Interviewer: The target is an ester cyclase from Natrialbaceae, and the binder is a nanobody. Both are numbered sequentially along the chain shown.
Target sequence: MITTPEENKEIVRKFPEEVISEQNIDLIDEIATEDVIDHHDTFGKTQGREALKETTEYLYEAFSGPSATVKDVVAESNRVAIRWSSRGIHEGEFMGFEPTGKAYVIEVTMFARMKDGKIAERWVLSDTLGMLQQFGVIEQPNS
Starting nanobody: DVQLQASGGGSVQAGGSLRLSCVASQNISEFYIVGWYRQVPGSQRERVALIISDELFYAGSVEGRFTISRDNAKNSIYLQMNNLKPEDSAVYYCRAAGLHEYWGQGTQVTVSS

In silico complex, binder last:
Amino acid sequence: MITTPEENKEIVRKFPEEVISEQNIDLIDEIATEDVIDHHDTFGKTQGREALKETTEYLYEAFSGPSATVKDVVAESNRVAIRWSSRGIHEGEFMGFEPTGKAYVIEVTMFARMKDGKIAERWVLSDTLGMLQQFGVIEQPNS
Amino acid sequence: DVQLQASGGGSVQAGGSLRLSCVASQNISEFYIVGWYRQVPGSQRERVALIISDELFYAGSVEGRFTISRDNAKNSIYLQMNNLKPEDSAVYYCRAAGLHEYWGQGTQVTVSS
């Protein structure tokens, strides 16, 4: 099944808008292939929907009030690039740091390869270091 | 399950140097955060030096004196400690953290004046 670039944009937007902002974990089964490959700067490379759900649920546990606002989305052929702003409150353990109760705002980018109307592979850069700095759990780098 | 084995501690005079090593049983490149913490009896563990996404972070008390590094091919992280002071005496623990968190067993550093 081949989806248009516009259809692909709408599918990919569901990750920040519904999986993240509405905590709709089951939507991953609809928008990602069974063997989805995830290249995440924070979690490394994982494979499969269950791994993607595990890393996503980790974020649900660490943060409350998640809100992702899509800033831009472009698509061509079977590729989608999307940029969003993520906000929330640090209320659970994250990367071995105890909750601080502090808010964060970061930029996230994702590049997705589509197959059969689903995300087959994605590359995610999130500003996790910036988030840790906003929590005050690490010092600002000197260089 | 990941196991971390810390070594290289010992006794040294103030102004001296030590090099700590921590060997992981699995690929340390998979962890977002690796680093060293230290603890004196009766106190909480405190951060000493971290590598986070290839960036280096040091506690203010050790900056300029300690250097953290890693060798992914050897599944090892290191802490070069120079110009040691008596207040650096502690048990030093290596750590690897990502989706899951692991600690080494610790290695004692004792600096005499």
């Amino acid at each position: 099944m081949i989806t248009t670039p516009e259809e692909n944009k709408e599918i990919v937007r569901k990750f920040p808008e519904e999986v993240i902002s509405e905590q709709n974990i089951d939507l991953i089964d609809e928008i990602a292939t069974e063997d989805v490959i995830d290249h995440h700067d924070t979690f490394g490379k994982t494979q499969g929907r269950e791994a993607l759900k595990e890393t996503t649920e980790y974020l649900y546990e660490a943060f409350s009030g998640p809100s992702a606002t899509v800033k831009d989305v472009v698509a061509e052929s079977n590729r989608v690039a999307i940029r969003w702003s993520s906000r929330g409150i640090h209320e659970g353990e994250f990367m071995g740091f105890e909750p601080t109760g502090k808010a964060y705002v970061i930029e996230v980018t994702m590049f997705a390869r589509m197959k059969d109307g689903k995300i087959a592979e994605r590359w995610v850069l999130s500003d996790t270091l910036g988030m840790l700095q906003q929590f005050g759990v690490i010092e600002q780098p000197n260089s | 399950d990941v196991q971390l084995q810390a070594s290289g501690g010992g006794s040294v005079q103030a102004g001296g140097s030590l090099r700590l090593s921590c060997v992981a049983s699995q690929n340390i490149s998979e962890f977002y955060i690796v680093g060293w913490y230290r603890q004196v009896p009766g106190s909480q563990r405190e951060r000493v030096a971290l590598i986070i996404s290839d960036e280096l972070f040091y506690a203010g008390s050790v900056e300029g004196r300690f250097t953290i590094s890693r060798d992914n091919a050897k599944n090892s992280i290191y802490l070069q400690m120079n110009n040691l002071k008596p207040e650096d005496s502690a048990v030093y623990y290596c750590r690897a953290a990502g989706l899951h968190e692991y600690w080494g067993q610790g290695t004692q550093v004792t600096v005499s004046s």
Every structure and every binding outcome discussed here is computed, read from modelled complexes and the scores of their interfaces, and none is measured. Round one combines E55Q, R95N and L99Y. What do the old residues do?

Designer: In CDR2, Glu55 just grazes the target's Leu129. In CDR3, Arg95 packs on the target's Gly96 and hydrogen-bonds to its backbone, while Leu99 packs on Glu54 and Tyr58. The triple variant is predicted to bind about as tightly as the template, so the template stays. Asn95 loses its steady contacts, whereas Tyr99 packs on Phe43, Thr55 and Tyr58. Perhaps the larger aromatic contact offsets the lost arginine contact.

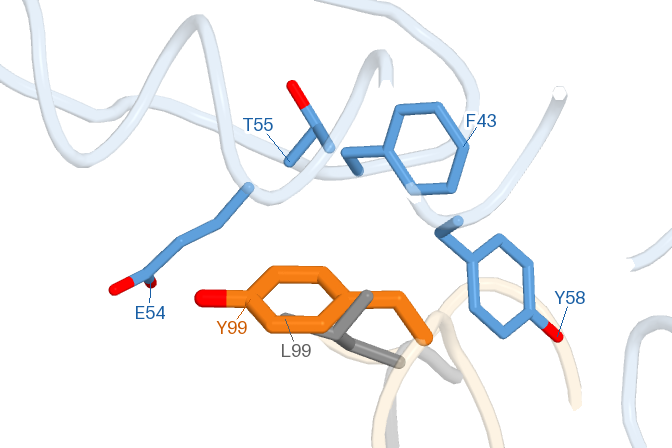
L99Y beside the target's Phe43, Glu54, Thr55 and Tyr58, with the old side chain gray, the new one orange and the target's residues blue. Each close-up shows one of several predicted models, with close polar atoms joined by dashes; only those that persist from model to model count as bonds in the text.

Interviewer: Next come Y32I, R95K and L99V together. What does Tyr32 contribute?

Designer: Tyr32, in CDR1, packs on the target's Thr42, Met95 and Thr128, and its side chain hydrogen-bonds to the backbone of Leu129. Arg95 and Leu99 hold the contacts just described. With all three changed, the nanobody is predicted to bind much more weakly, and the template is kept. The model no longer settles on a trustworthy arrangement, so there are no new contacts to read. Losing the aromatic ring at position 32 may contribute, but the round can't separate the three substitutions.

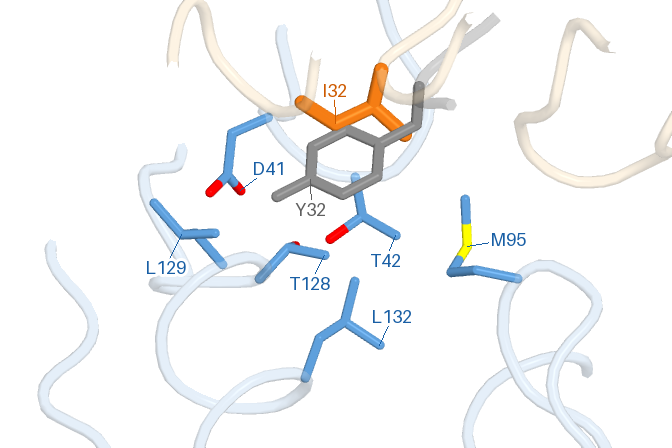
Y32I near the target's Thr42, Met95, Thr128 and Leu129.

Interviewer: Suppose position 32 stays aromatic: Y32W, paired with F57E. Where does Phe57 sit?

Designer: It's in CDR2, packed against the target's Leu129, Ile138 and Pro141. Tyr32 still has the role I described. The pair is predicted to bind much more weakly than the template, which remains in place. Again, no reliable pose emerges. A likely contributor is Glu57, which puts a negative charge where a greasy ring had met greasy neighbors. Whether Trp32 also hurts is left open.

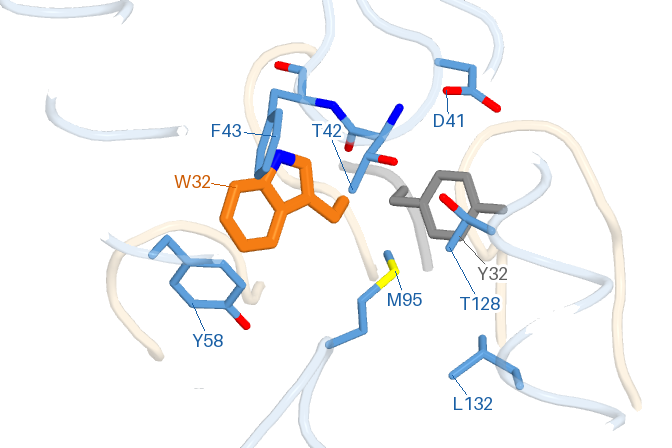
Y32W with the target's Thr42, Met95 and Thr128 among the residues drawn.

Interviewer: Now a single substitution, S53D. Does Ser53 touch the target at all?

Designer: Not steadily; it's a CDR2 residue with no lasting contact in the model. Even so, S53D is predicted to bind much more weakly, and the template carries on unchanged. The predicted complex loses its definition. The contacts don't explain this directly. One possibility is charge: the target's Asp41 is in the neighborhood, and a second acid would be unwelcome there.

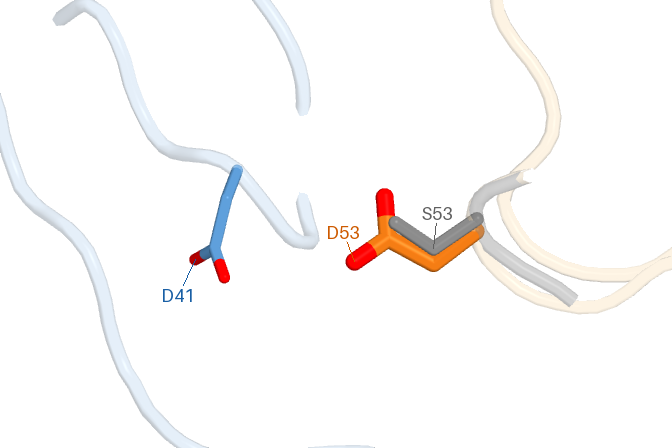
S53D laid onto the earlier design's pose, with the target's Asp41.

Interviewer: Then L50F plus G98I, two residues growing at once. What are they replacing?

Designer: Leu50, in CDR2, makes only light contact with the target's Phe97. Gly98, in CDR3, uses its own backbone to hydrogen-bond to the target's Tyr58. The double variant is predicted to bind much more weakly, so neither substitution is carried forward. No dependable interface can be read from the model. Added bulk in a close-fitting region is a reasonable suspicion, though the pair doesn't show which side chain matters more.

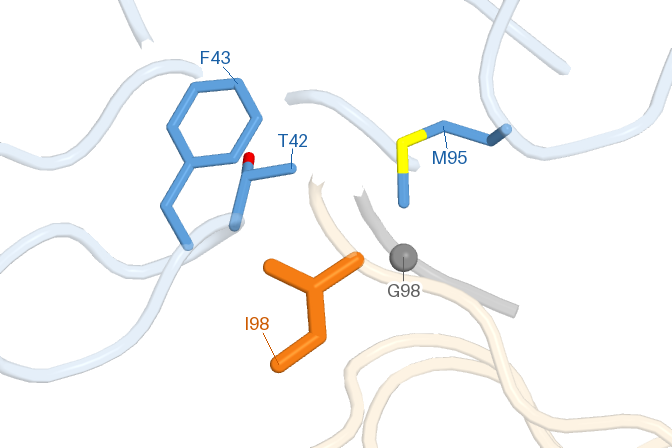
G98I near the target's Thr42, Phe43 and Met95.

Interviewer: L99E comes alone. Position 99 has already been changed twice in company; what should a reader weigh here?

Designer: Weigh the neighbors. Leu99 packs on the target's Tyr58 and also on Glu54, which is acidic. L99E is predicted to bind much more weakly, and the template holds. The pose becomes unreliable. Since this is the only substitution, the effect belongs to it, and the probable reason is that a negative charge replaces a greasy side chain right beside the target's own glutamate.

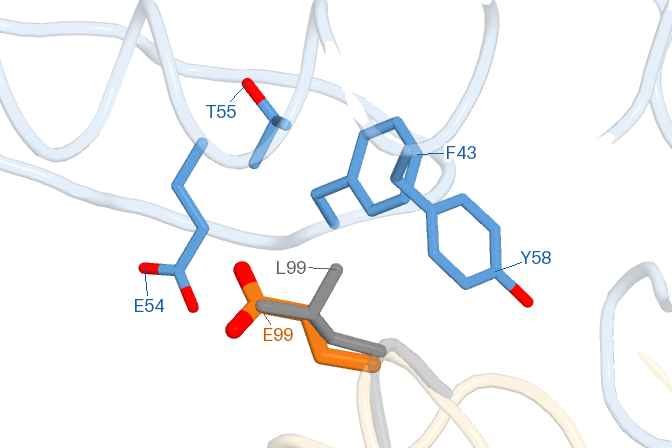
L99E laid onto the earlier design's pose, near the target's Phe43, Glu54, Thr55 and Tyr58.

Interviewer: A97T is a small change in CDR3. What does Ala97 touch?

Designer: Only the target's Met95, and lightly. The threonine version is predicted to bind more tightly, and it becomes the new template. Thr97 now packs properly on Met95, probably because it's a little larger. There are costs elsewhere: Ile52 no longer packs on Leu132, and the backbone hydrogen bond from Gly98 to Tyr58 disappears. The prediction still favors the exchange overall.

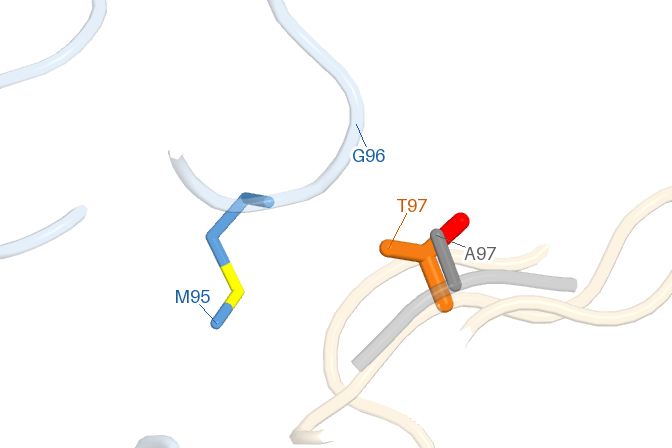
A97T beside the target's Met95 and Gly96.

Interviewer: With Thr97 in place, L50Y and F57G are tried together: one side chain grows, the other vanishes. What's at stake?

Designer: Leu50 now lightly touches the target's Ile138, and Phe57 packs on Leu129, Ile138 and Pro141. The pair is predicted to bind much more weakly, so the Thr97 template stays. Tyr50 does make new contacts, packing on Ile138 and hydrogen-bonding to the backbone of Glu139. Gly57, however, makes none that last. My inference is that losing the phenylalanine's greasy surface costs more than the tyrosine brings.

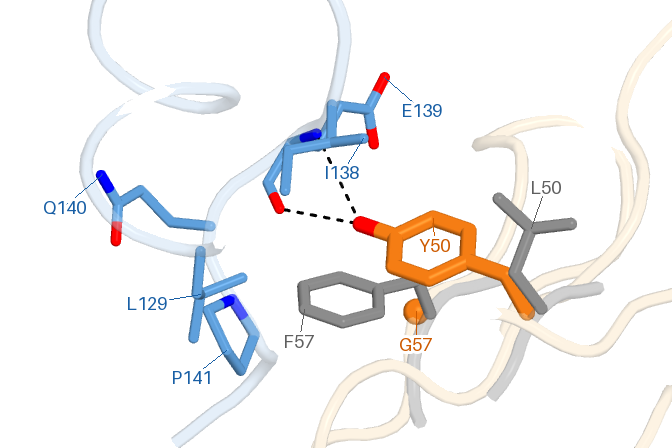
L50Y and F57G around the target's Leu129, Ile138, Glu139 and Pro141.

Interviewer: Three at once now: Y32Q, F57R and E101G. What about Glu101?

Designer: Glu101, in CDR3, sits close to the target's Glu93, like charge near like charge. Tyr32 packs on Asp41, Thr42, Met95 and Thr128 and keeps its hydrogen bond to the backbone of Leu129, while Phe57 has its usual greasy contacts. Together the substitutions are predicted to bind much more weakly, and the template doesn't move. The model finds no convincing pose. Two aromatic side chains give way to polar ones, which plausibly explains the loss, but E101G can't be judged from this mixture.

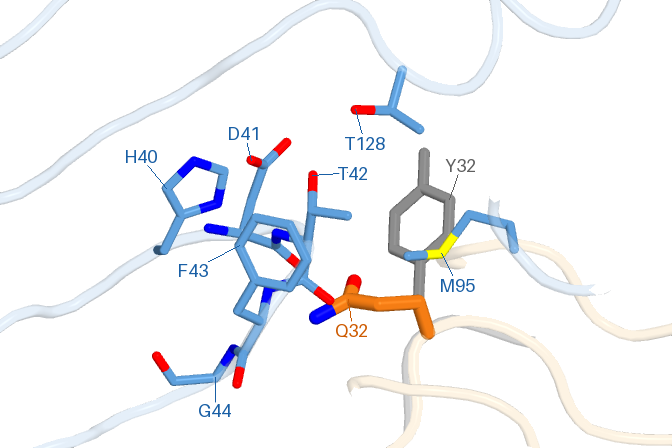
Y32Q laid onto the earlier design's pose, near the target's Asp41, Thr42, Met95 and Thr128.

Interviewer: T97A comes with G98R. That restores the original alanine and gives Gly98 a long, charged side chain. What do the current residues touch?

Designer: Thr97 packs on the target's Met95, and Gly98 lies lightly against Tyr58 and Met95. The double variant is predicted to bind more weakly, so Thr97 and Gly98 stay. Arg98 is far from idle: it packs on Thr42, Phe43 and Gly44 and hydrogen-bonds to the backbone of Thr42. Meanwhile Ala97 falls back to a light touch on Met95, and Tyr32 loses Asp41. The lost threonine packing may matter, but the contact list alone doesn't settle why the new arginine contacts fail to compensate.

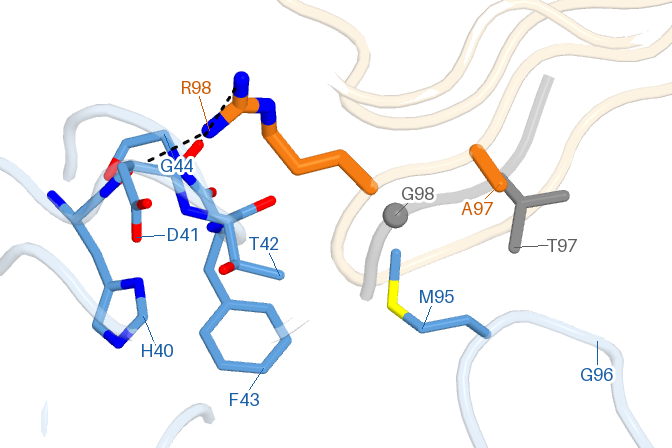
G98R and T97A near the target's Thr42, Phe43, Gly44 and Met95.

Interviewer: G98E tests the same glycine alone, with an acid this time. What's your reading?

Designer: Gly98 still has just those light contacts with the target's Tyr58 and Met95. G98E is predicted to bind much more weakly, and the template is retained. No trustworthy pose is left to describe. Glutamate brings both bulk and negative charge to a spot that had neither, and either could be responsible.

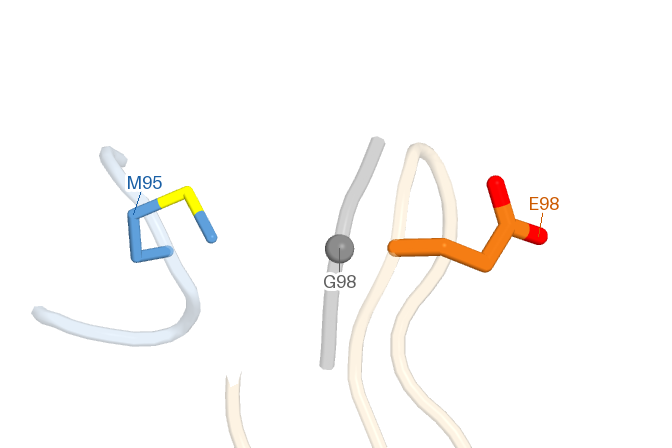
G98E near the target's Met95.

Interviewer: Y32F and L99M are subtler. One removes a hydroxyl; the other swaps one greasy side chain for another. What could be lost?

Designer: Tyr32 could lose its hydrogen bond to the backbone of the target's Leu129. Leu99 currently packs on Phe43, Glu54 and Tyr58. The pair is predicted to bind more tightly and becomes the template. Phe32 does give up that hydrogen bond, along with Asp41, but still packs on Thr42, Met95 and Thr128. Met99 keeps Leu99's contacts and adds Thr55. Perhaps the greasy contacts count for more here than the hydroxyl, though the credit can't be divided between the two.

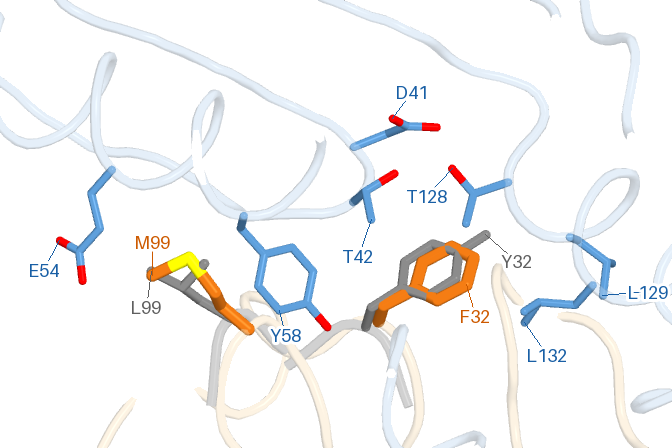
Y32F and L99M near the target's Thr42, Glu54, Tyr58, Thr128 and Leu129.

Interviewer: On that template, I52Y and T97W both bring in large aromatic rings. What are they replacing?

Designer: Ile52, in CDR2, packs on the target's Leu129 and Ile138, and Thr97 packs on Met95. The double variant is predicted to bind much more weakly, so both old residues stay. The modelled interface can't be trusted enough to list contacts. Both new side chains are much bulkier than the old ones, so crowding is a fair guess, without knowing which is worse.

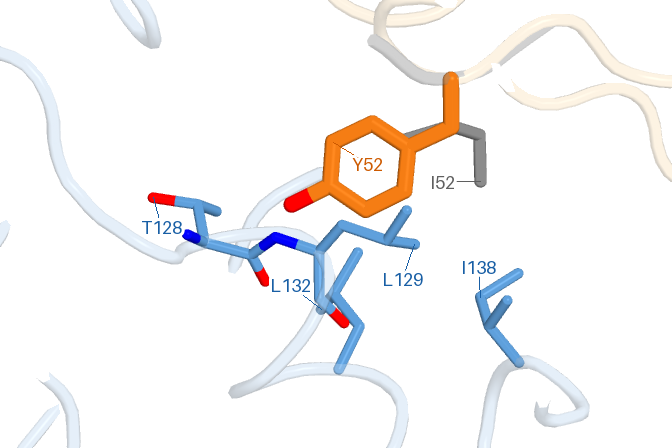
I52Y laid onto the earlier design's pose, near the target's Leu129, Leu132 and Ile138.

Interviewer: I33A goes the other way and trims a side chain. How much does Ile33 do?

Designer: It sits in CDR1 and packs on the target's Phe97. I33A alone is predicted to bind much more weakly, and the template stands. Ala33 has no steady contact with the target, and Ile52 also lets go of Ile138, though Phe32 picks up Leu132. The simplest inference is that alanine is too small to replace isoleucine's greasy surface against Phe97.

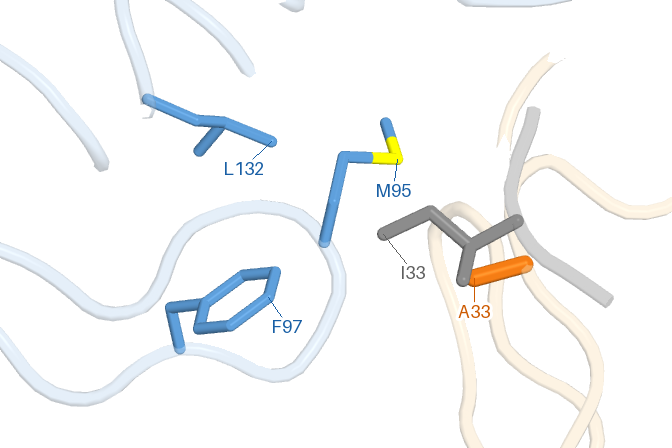
I33A near the target's Met95, Phe97 and Leu132.

Interviewer: The next round joins E30Q, I52V and S53D. What's there beforehand?

Designer: Glu30, in CDR1, brushes the target's Phe43. Ile52 packs on Leu129 and Ile138, and Ser53 has no steady contact. The trio is predicted to bind much more weakly, so the template remains. The model offers no dependable pose. S53D is a natural suspect, because the same substitution alone had a similar predicted effect, and added negative charge may again be the trouble. This round by itself doesn't prove it.

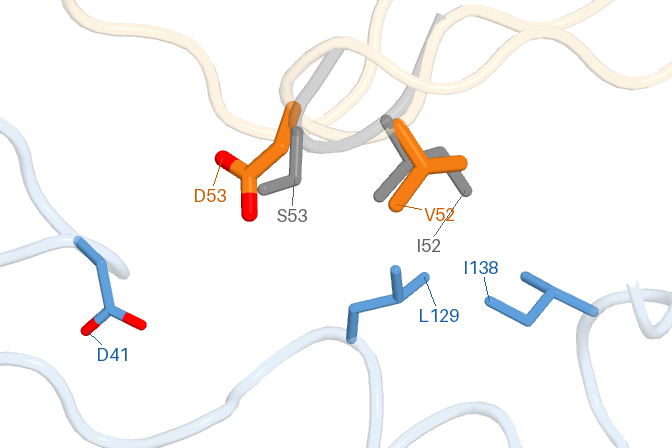
I52V and S53D near the target's Asp41, Leu129 and Ile138.

Interviewer: Then E30Q and I52V return, this time with E101G instead of S53D. What should we watch?

Designer: Watch the charges. Glu30 brushes Phe43, Ile52 packs on Leu129 and Ile138, and Glu101 still faces the target's Glu93. This trio is predicted to bind more tightly and becomes the template. Gln30 lightly touches Thr42 and Phe43, Val52 keeps Leu129 but drops Ile138, and Gly101 makes no steady contact. Removing the like charge beside Glu93 is a plausible benefit, but the three substitutions aren't separated.

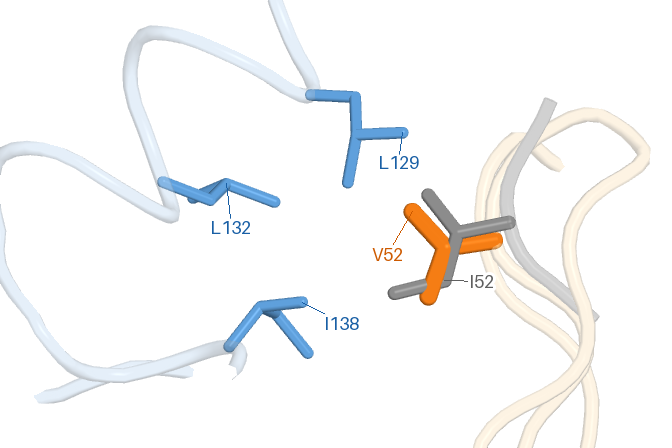
I52V near the target's Leu129, Leu132 and Ile138.

Interviewer: L50F returns, now alone. Does Leu50 have much to lose?

Designer: Very little: it only grazes the target's Ile138. Yet L50F is predicted to bind more weakly, and Leu50 stays. Phe50 packs on Ile138, and the nanobody's Arg47 gains packing on Phe97, so the contacts look richer and don't explain the result. Strain from fitting the larger ring is possible, but that's a guess.

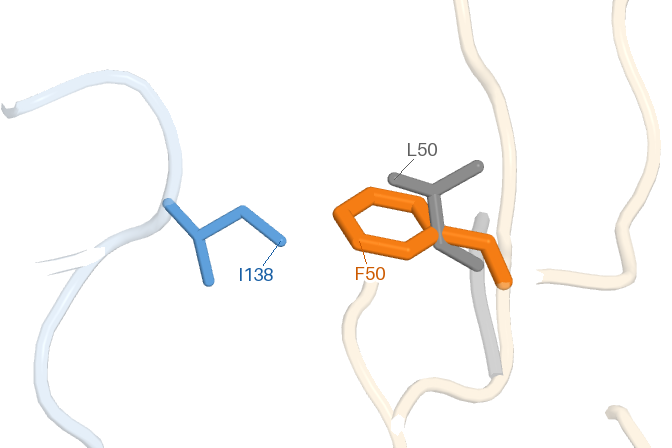
L50F near the target's Ile138.

Interviewer: Finally, F32L, F57L and M99T. What do the three current residues hold?

Designer: Phe32 packs on the target's Thr42, Met95, Thr128 and Leu129. Phe57 packs on Leu129, Ile138 and Glu139, and Met99 on Phe43, Glu54, Thr55 and Tyr58. Together the substitutions are predicted to bind much more weakly, so the template is unchanged. No reliable pose remains. Two aromatic rings are lost and a long greasy side chain is shortened, which probably weakens the packing, though the shares are unknown.

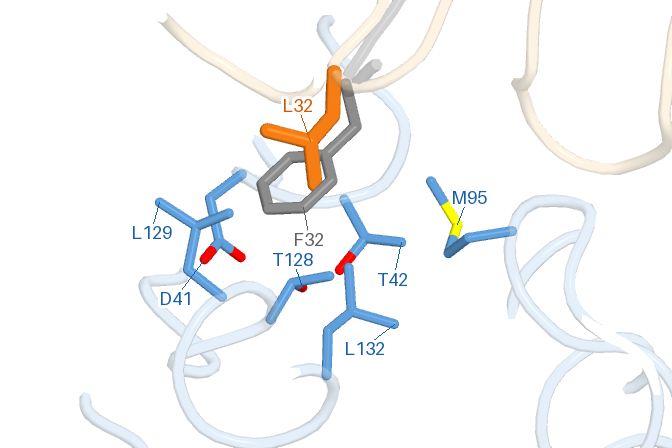
F32L near the target's Thr42, Met95, Thr128 and Leu129.

Interviewer: So which design finishes best?

Designer: The template from the E30Q + I52V + E101G round, which also carries A97T, Y32F and L99M. It is predicted to bind far more tightly than the starting nanobody.
Final nanobody: DVQLQASGGGSVQAGGSLRLSCVASQNISQFFIVGWYRQVPGSQRERVALIVSDELFYAGSVEGRFTISRDNAKNSIYLQMNNLKPEDSAVYYCRATGMHGYWGQGTQVTVSS

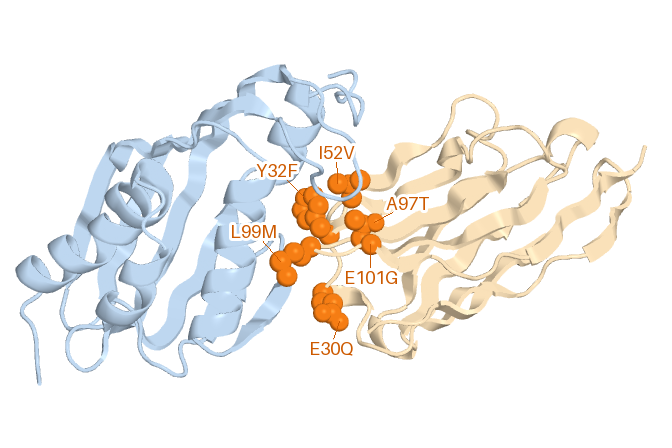
The whole final complex, with the target pale blue, the nanobody pale orange and the side chains that differ from the start as orange spheres.

Interviewer: What does this target want from a binder?

Designer: Mostly greasy side chains of the right size. The predictions favor phenylalanine at 32, against Thr42, Met95, Thr128 and Leu129; tyrosine serves too, but Ile, Gln, Leu and Trp appear only in losing combinations. Keep isoleucine at 33 for Phe97, since alanine alone costs a lot. Keep phenylalanine at 57 for Leu129 and Ile138; every round that replaces it loses, always with other changes present.

At 99, methionine suits the patch around Phe43 and Tyr58, tyrosine appears in a round that breaks even, and glutamate fails alone. At 97, threonine beats alanine against Met95. Position 52 accepts isoleucine or valine. Leucine at 50 and glycine at 98 are best left alone: Phe50 and Glu98 each lose as single substitutions.

Arg47, never varied, hydrogen-bonds to the backbone of Val137 and forms a salt bridge with Glu139 in the final model, so it looks worth keeping. Arg95 seems less critical, as a round replacing it with asparagine breaks even.

Above all, avoid new acids. The target shows Asp41, Glu54, Glu93 and Glu139 around this site, and Asp53, Glu98 and Glu99 each lose badly alone. Removing Glu30 and Glu101 accompanies a gain, although I52V shares that round. All of this is what the predictions favor; whether any of these designs truly binds is unknown.